Interviewer: The target is a bacterial putative gamma-glutamylcyclotransferase: MSTSAAFSVSFFEEDGIWAVHPEGASLSLSEVLHGDAVFVSGKLMDPTFAYKVTGRYVPFAAAIAKGFARGERGSGKKKMPILERKRGGIVLGVLLLDVSENDLQKLDAFEQVPELRERVSIRVTVGARERPAYTFLLKR

The starting minibinder is: MKREKLSFTAEQLKKVEEKGKIFYIKYQKELEEKYQKFKKEQKKKGKKELSDEQIEELLEEGKKIQDEFFEDVIEISKQ

Predicted structure:
């Protein structure tokens, strides 16, 4: 029984963006950048883990969030990484691109929105650009 | 723009999954270490923030790690 998959990968060299497309489909750079974006700095930076959460490969790129730092909450087996606002800080993460509403629902569920975290809009640097993107912060 | 058409068996997909874990570890560890090194350099100069050049260098290193991942994925698809 075959388990083969077929898809295309595009690399937009000047922007450092990798896009995975289903066979028979493609996105231009403008289409990739037009969609919603999500900045992630934990396990979702692993593209195959992100695939397990959303059910598809999405385009992604290296990105920086200024005004943030990585932190931790809890202890032992309950210790979890978090993203915190911090003046003068930066966090190096991944920007997930061309994110659909269905993808957002699955990411929200993974991040336990709204019970544990909230999805907020921030600005991120990707390549030579700054743009808005969602990210996930602990609720106060 | 480069386009690659990729097909994977179940065994190849397991290899892709392992490469994803390597990418995550490299990205998290290596970039954070470089960031902390740059932070120390700036602190010695009495500065709180990285220079634009240092930030660009971190982004470029991130892109290199990302490129390595996709080069590995493409290689796996050819096995």
């Amino acid at each position: 029984m075959s388990t083969s998959a077929a898809f295309s990968v595009s690399f937009f060299e000047e922007d450092g963006i990798w896009a995975v497309h289903p066979e028979g489909a493609s996105l231009s750079l403008s289409e990739v950048l037009h969609g919603d974006a999500v900045f992630v700095s934990g396990k979702l930076m692993d593209p195959t883990f992100a695939y397990k959460v959303t059910g598809r490969y999405v385009p992604f790129a290296a990105a920086i969030a200024k005004g943030f730092a990585r932190g931790e909450r809890g202890s032992g087996k309950k210790k979890m990484p978090i993203l915190e606002r911090k003046r003068g800080g930066i966090v190096l993460g991944v920007l997930l691109l061309d994110v659909s509403e269905n993808d957002l629902q699955k990411l929200d569920a993974f991040e336990q929105v709204p019970e544990l975290r909230e999805r907020v809009s921030i600005r991120v640097t990707v390549g030579a650009r700054e743009r808005p993107a969602y990210t996930f912060l602990l609720k106060r | 723009m480069k386009r690659e058409k990729l097909s994977f068996t179940a065994e190849q997909l397991k290899k892709v999954e392992e490469k994803g874990k390597i990418f995550y570890i490299k990205y998290q560890k290596e970039l954070e270490e470089k960031y902390q090194k740059f932070k120390k350099e700036q602190k010695k100069k009495g500065k709180k923030e990285l220079s634009d050049e240092q930030i660009e260098e971190l982004l470029e290193e991130g892109k290199k790690i990302q490129d390595e991942f996709f080069e590995d994925v493409i290689e796996i698809s050819k096995q």

Designer: All structures and binding effects here are computed, and would need confirming by experiment.

Interviewer: In the first trial, how is binding affected by Leu6Arg + Glu32Leu?

Designer: Very negatively, the prediction says. The binder's strand residue Leu6 lies against target Phe7 and Val9, while Glu32, in its first helix, forms a salt bridge with target Arg70. The variant has no reliable placement, and either change could be responsible.

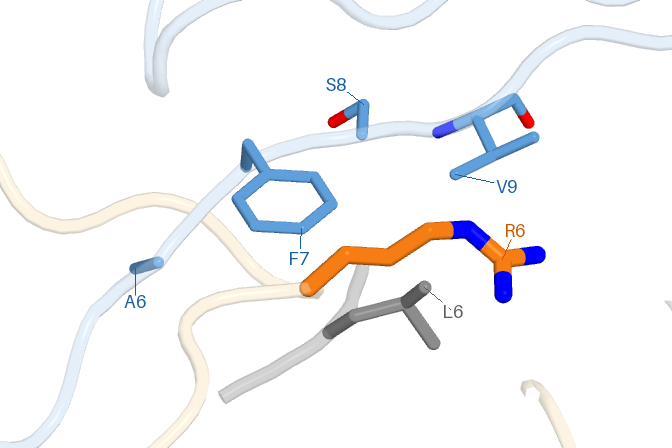
Leu6Arg laid onto the earlier pose near target Phe7 and Val9, with the old side chain gray, the new orange and target residues blue. Dashes in these pictures mark polar contacts in a single prediction; the text goes by what most predictions agree on, which may be fewer bonds.

Interviewer: In which direction does Ser7Met push binding?

Designer: Downward, as modelled. On the binder's strand, serine only grazes target Ala5 and Ala6. Methionine rests on Ala6, but binder Leu6 stops packing against target Phe7. With other contacts appearing elsewhere, the cause is unclear.

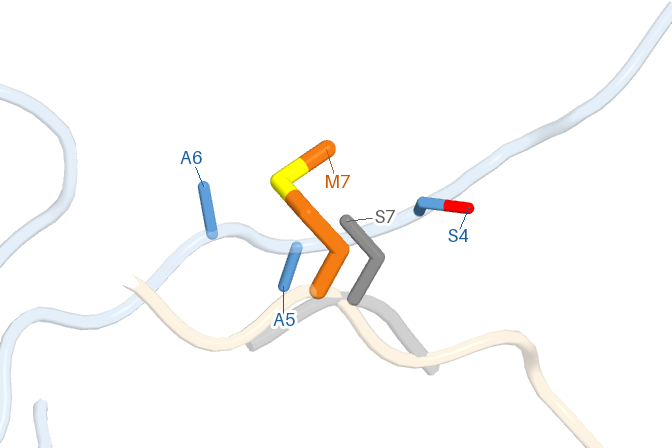
Ser7Met beside target Ser4, Ala5 and Ala6.

Interviewer: Does Gly20Ser gain or lose affinity compared with the running best?

Designer: It gains predicted affinity and becomes the running best. Glycine, in the binder's first helix, hardly reaches the target. Serine hydrogen bonds to target Asp46 and Thr48, including the latter's backbone, so a small hydroxyl seems well matched to this polar spot.

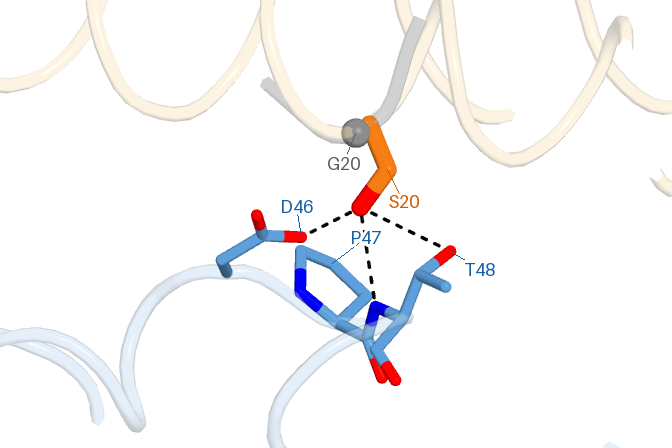
Gly20Ser with target Asp46, Pro47 and Thr48.

Interviewer: Is the Ile55Trp variant going to bind worse?

Designer: Yes, it is predicted to be far worse. Ile55, in the binder's second helix, nestles against target Ile64 and Ile90. With tryptophan, no dependable pose emerges, perhaps because the broad ring cannot fit between those branched side chains.

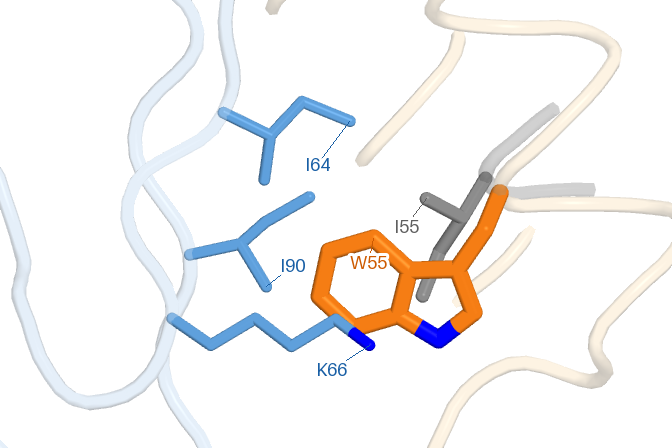
Ile55Trp near target Ile64, Lys66 and Ile90.

Interviewer: Would Tyr27Ala bind better or worse than the running best?

Designer: Much worse, by the calculation. From the binder's first helix, tyrosine covers target Met45, Ala62, Gly93 and Val94 and hydrogen bonds to the Gly93 backbone. Alanine merely brushes Met45. Losing both the ring's packing and its hydroxyl probably explains the drop.

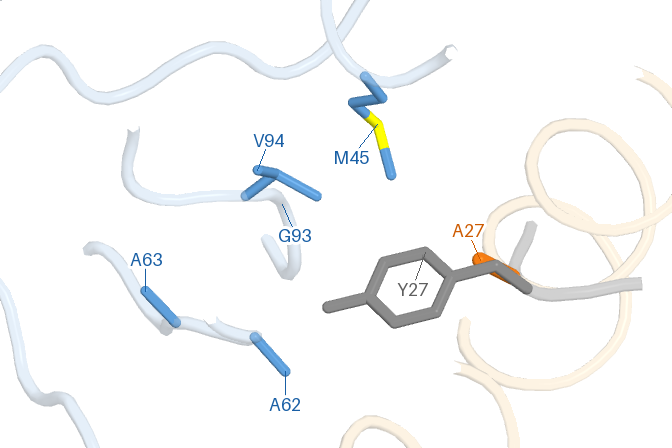
Tyr27Ala among target Met45, Ala62, Gly93 and Val94.

Interviewer: Does Asp67Arg weaken binding?

Designer: No, it strengthens predicted binding, and we carry it forward. Aspartate, in the binder's second helix, hydrogen bonds to target Trp18. Arginine gives that up, but lies along target Phe11 and forms a salt bridge with Glu13. Its long stem and positive tip plausibly suit an aromatic neighbor beside an acid.

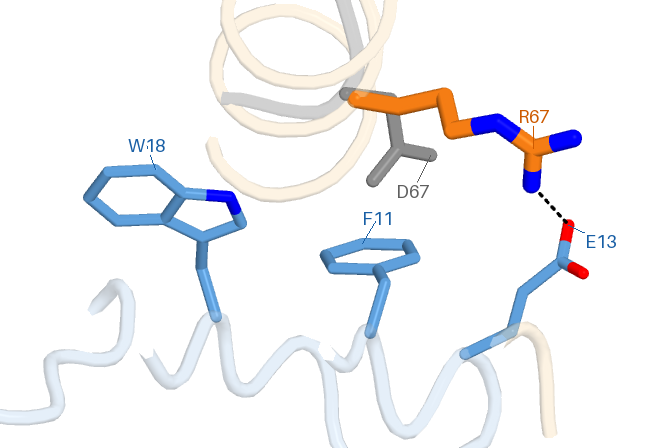
Asp67Arg with target Phe11, Glu13 and Trp18.

Interviewer: How is binding affected by Glu4His + Ala10Ser?

Designer: It isn't, really, in the model, so neither is kept. Binder position 4 pairs with target Val9 through its backbone, which histidine does equally well. Position 10, in the first helix, only skims the target's N-terminal end with either residue.

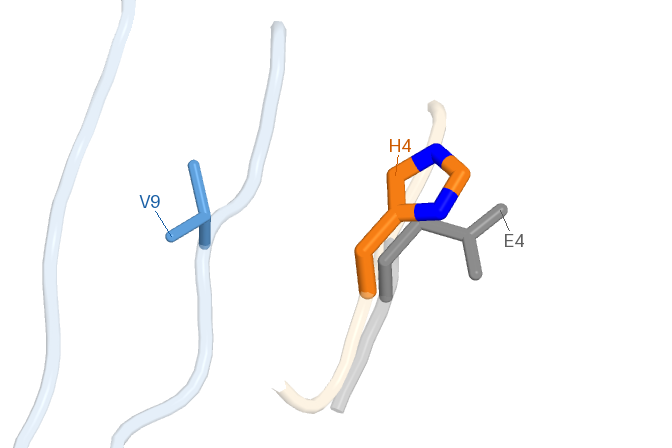
Glu4His opposite target Val9.

Interviewer: Which way does Phe8Thr + Leu59Lys push binding?

Designer: Sharply downward, according to the prediction. The binder's strand residue Phe8 packs against target Phe7 and pairs with the Ala5 backbone; threonine holds no lasting contact. In the second helix, Leu59 covers target Ala62, Ala63 and Ile64, whereas lysine retains only Ile64 and adds a hydrogen bond to the Gly127 backbone. Both shed hydrophobic packing, so I cannot single one out.

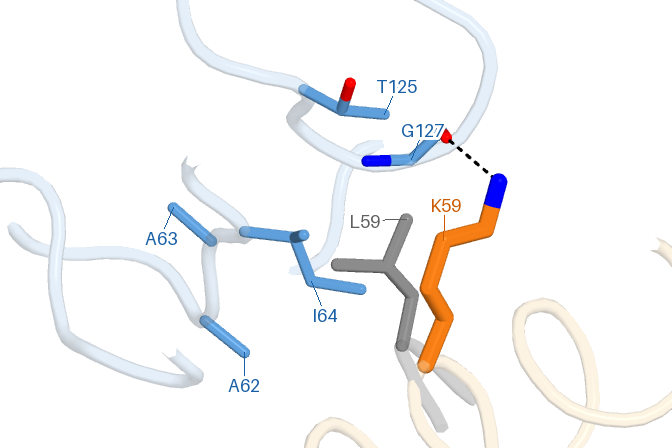
Leu59Lys near target Ala62, Ala63, Ile64 and Gly127.

Interviewer: Does Arg3Lys + Ser7Lys gain or lose affinity?

Designer: Neither; computed affinity is conserved, and the running best stands. On the binder's strand, Arg3 hydrogen bonds to target Ser10, Ser26 and the Leu27 backbone, while lysine keeps only Ser26. Binder Lys7 picks up packing on target Ala6. The effects may be small or may cancel.

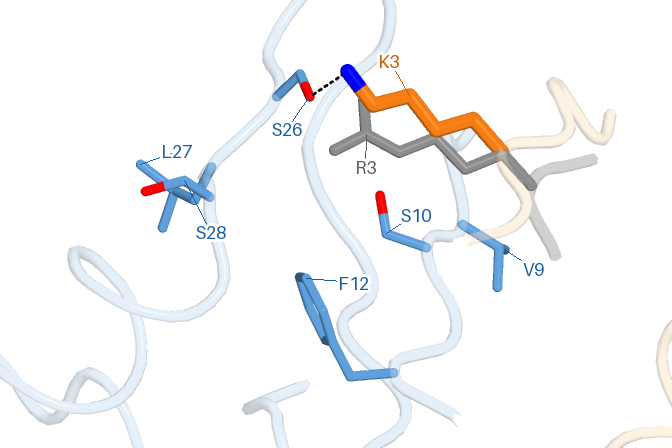
Arg3Lys beside target Ser10, Ser26 and Leu27.

Interviewer: Is Leu13Ala going to bind worse?

Designer: No, about equally in the prediction, and it is not adopted. This leucine in the binder's first helix only just reaches target Ala5 and Phe7, so little seems lost when alanine leaves them.

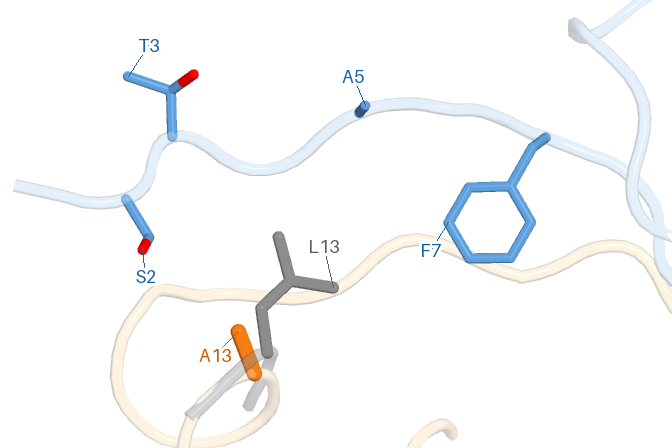
Leu13Ala near target Ala5 and Phe7.

Interviewer: Would Glu4Val + Arg67Pro bind better or worse?

Designer: Far worse than the running best, as computed. Binder Val4 preserves the backbone pairing with target Val9. Binder Pro67 loses the salt bridge to target Glu13 and most contact with Phe11. Proline also lacks the backbone hydrogen a helix needs, making it the likelier culprit, though it is not tested alone.

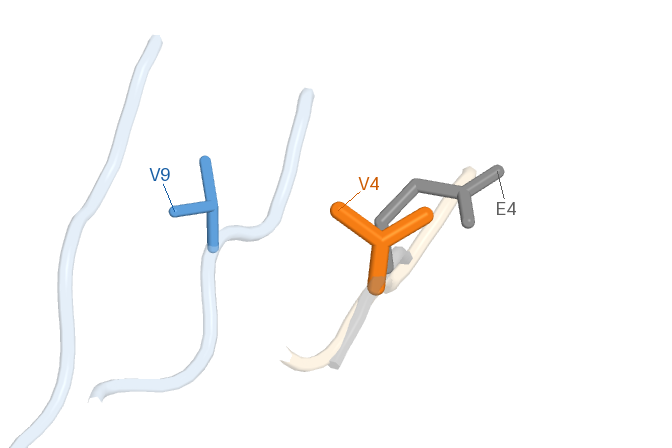
Glu4Val opposite target Val9.

Interviewer: Does Lys2Arg + Gln66Ile weaken binding?

Designer: No, the pair strengthens modelled binding, and both join the running best. The binder's strand position 2 keeps its backbone bond to target Phe11. In the second helix, Gln66 touches target Phe60, Ala61 and Ala62 and hydrogen bonds to the Ala62 backbone. Isoleucine drops that bond but extends the packing to Phe11 and Trp18. A nonpolar side chain plausibly suits these aromatics, although the trial cannot divide the credit.

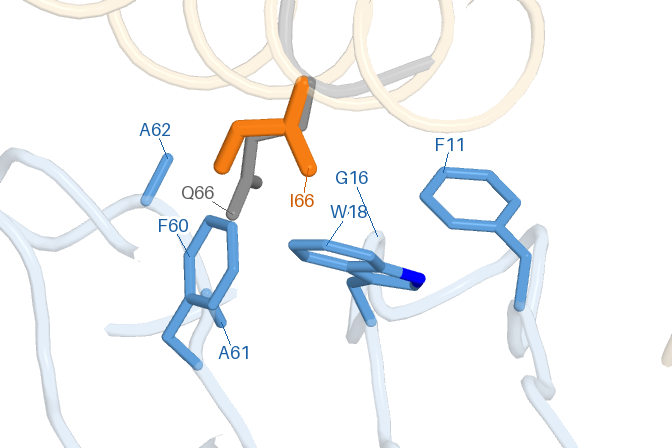
Gln66Ile among target Phe11, Trp18, Phe60, Ala61 and Ala62.

Interviewer: How does Thr9Ser affect binding?

Designer: Hardly at all in the calculation, so threonine stays. Both small hydroxyl residues, at the end of the binder's strand, make only glancing contact around target Ser4.

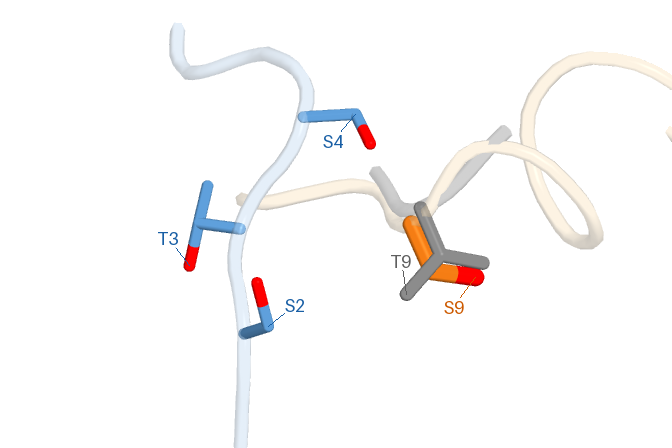
Thr9Ser near target Ser2, Thr3 and Ser4.

Interviewer: In which direction does Leu6His push binding?

Designer: Nowhere; the estimate stays put, and leucine remains. Histidine loosens the binder strand's backbone bond to target Phe7 and its packing on Val9. Binder Leu13 now settles against Phe7, which may compensate.

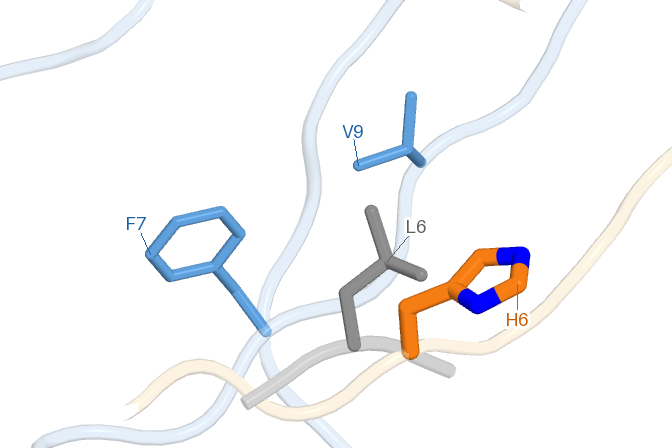
Leu6His beside target Phe7 and Val9.

Interviewer: Does Glu4Arg gain or lose affinity?

Designer: Neither, as predicted, and it is set aside. The binder's backbone bond to target Val9 survives the charge reversal, as it does with histidine and valine, suggesting the side chain matters little.

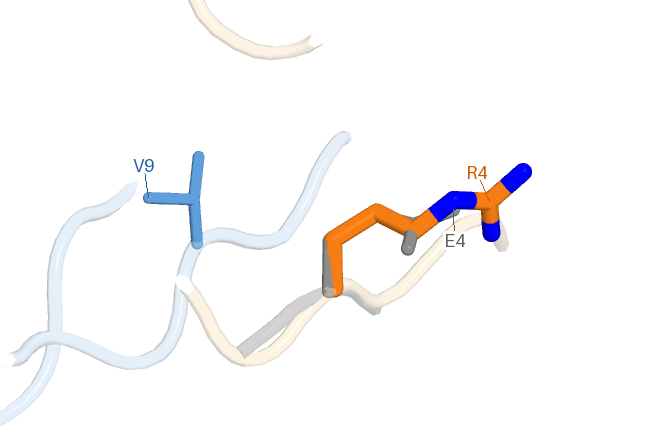
Glu4Arg opposite target Val9.

Interviewer: Is Glu17Leu + Phe23Lys going to bind worse?

Designer: Yes, much worse in the model. In the binder's first helix, Glu17 touches target Thr48 and forms a salt bridge with Lys52, while Phe23 packs against target Pro47 and Phe60. The pose shifts: binder Leu17 meets target Trp18 and Tyr57, binder Lys23 finds no stable partner, and several strand contacts disappear. Either change could drive that shift.

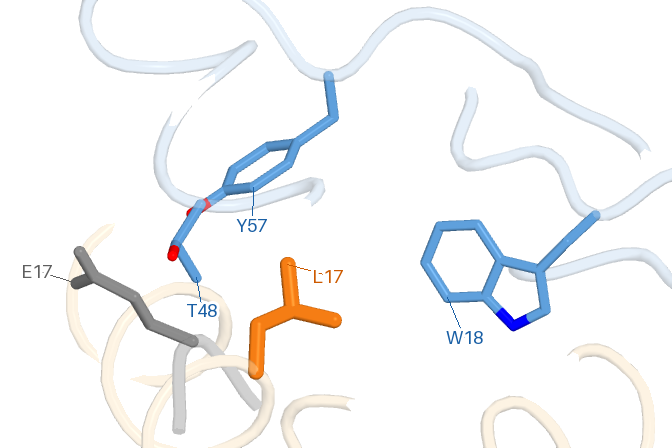
Glu17Leu with target Trp18, Thr48 and Tyr57, the old binder laid onto the new pose.

Interviewer: Would Thr9Asn + Glu17Ser bind better or worse?

Designer: About the same, by prediction, so neither is retained. Binder Asn9 stays peripheral, near target Thr3 and Ser4. Binder Ser17 loses the salt bridge to target Lys52, which therefore looks dispensable. The previous trial's drop more likely reflects losing Phe23 or introducing leucine.

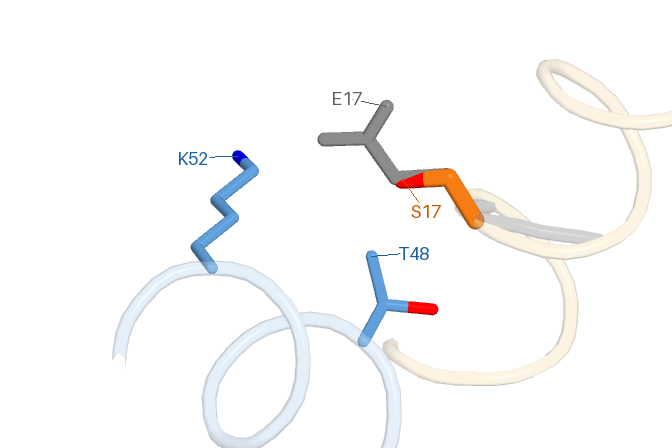
Glu17Ser near target Thr48 and Lys52.

Interviewer: Which design comes out best overall?

Designer: The one carrying Lys2Arg + Gly20Ser + Gln66Ile + Asp67Arg, predicted to bind far better than the start, with a confidently modelled interface: MRREKLSFTAEQLKKVEEKSKIFYIKYQKELEEKYQKFKKEQKKKGKKELSDEQIEELLEEGKKIIREFFEDVIEISKQ

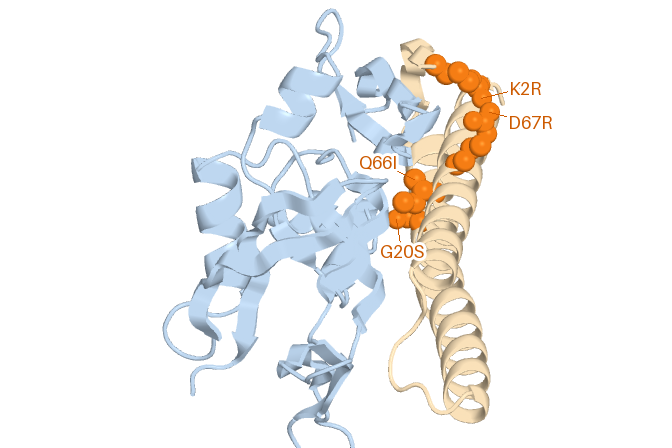
The final complex, with the target pale blue, the binder pale orange and side chains that differ from the start as orange spheres.

Interviewer: What does this target want from a binder?

Designer: The predictions favor a strand pairing with the target's backbone from Ala5 to Phe11, plus helices covering its hydrophobic surface. On the binder, they favor tyrosine at 27, a small hydroxyl at 20 for target Asp46 and Thr48, isoleucine at 55, and a long positive side chain at 67 for target Glu13. Paired changes also support aromatics at binder positions 8 and 23 and aliphatic residues at 59 and 66.

Binder positions 4, 9, 10 and 13 look tolerant. The predictions argue against truncating Tyr27, tryptophan at 55 and methionine at 7, and, less certainly, against proline in the second helix or polar replacements for the hydrophobic residues at 8, 23 and 59.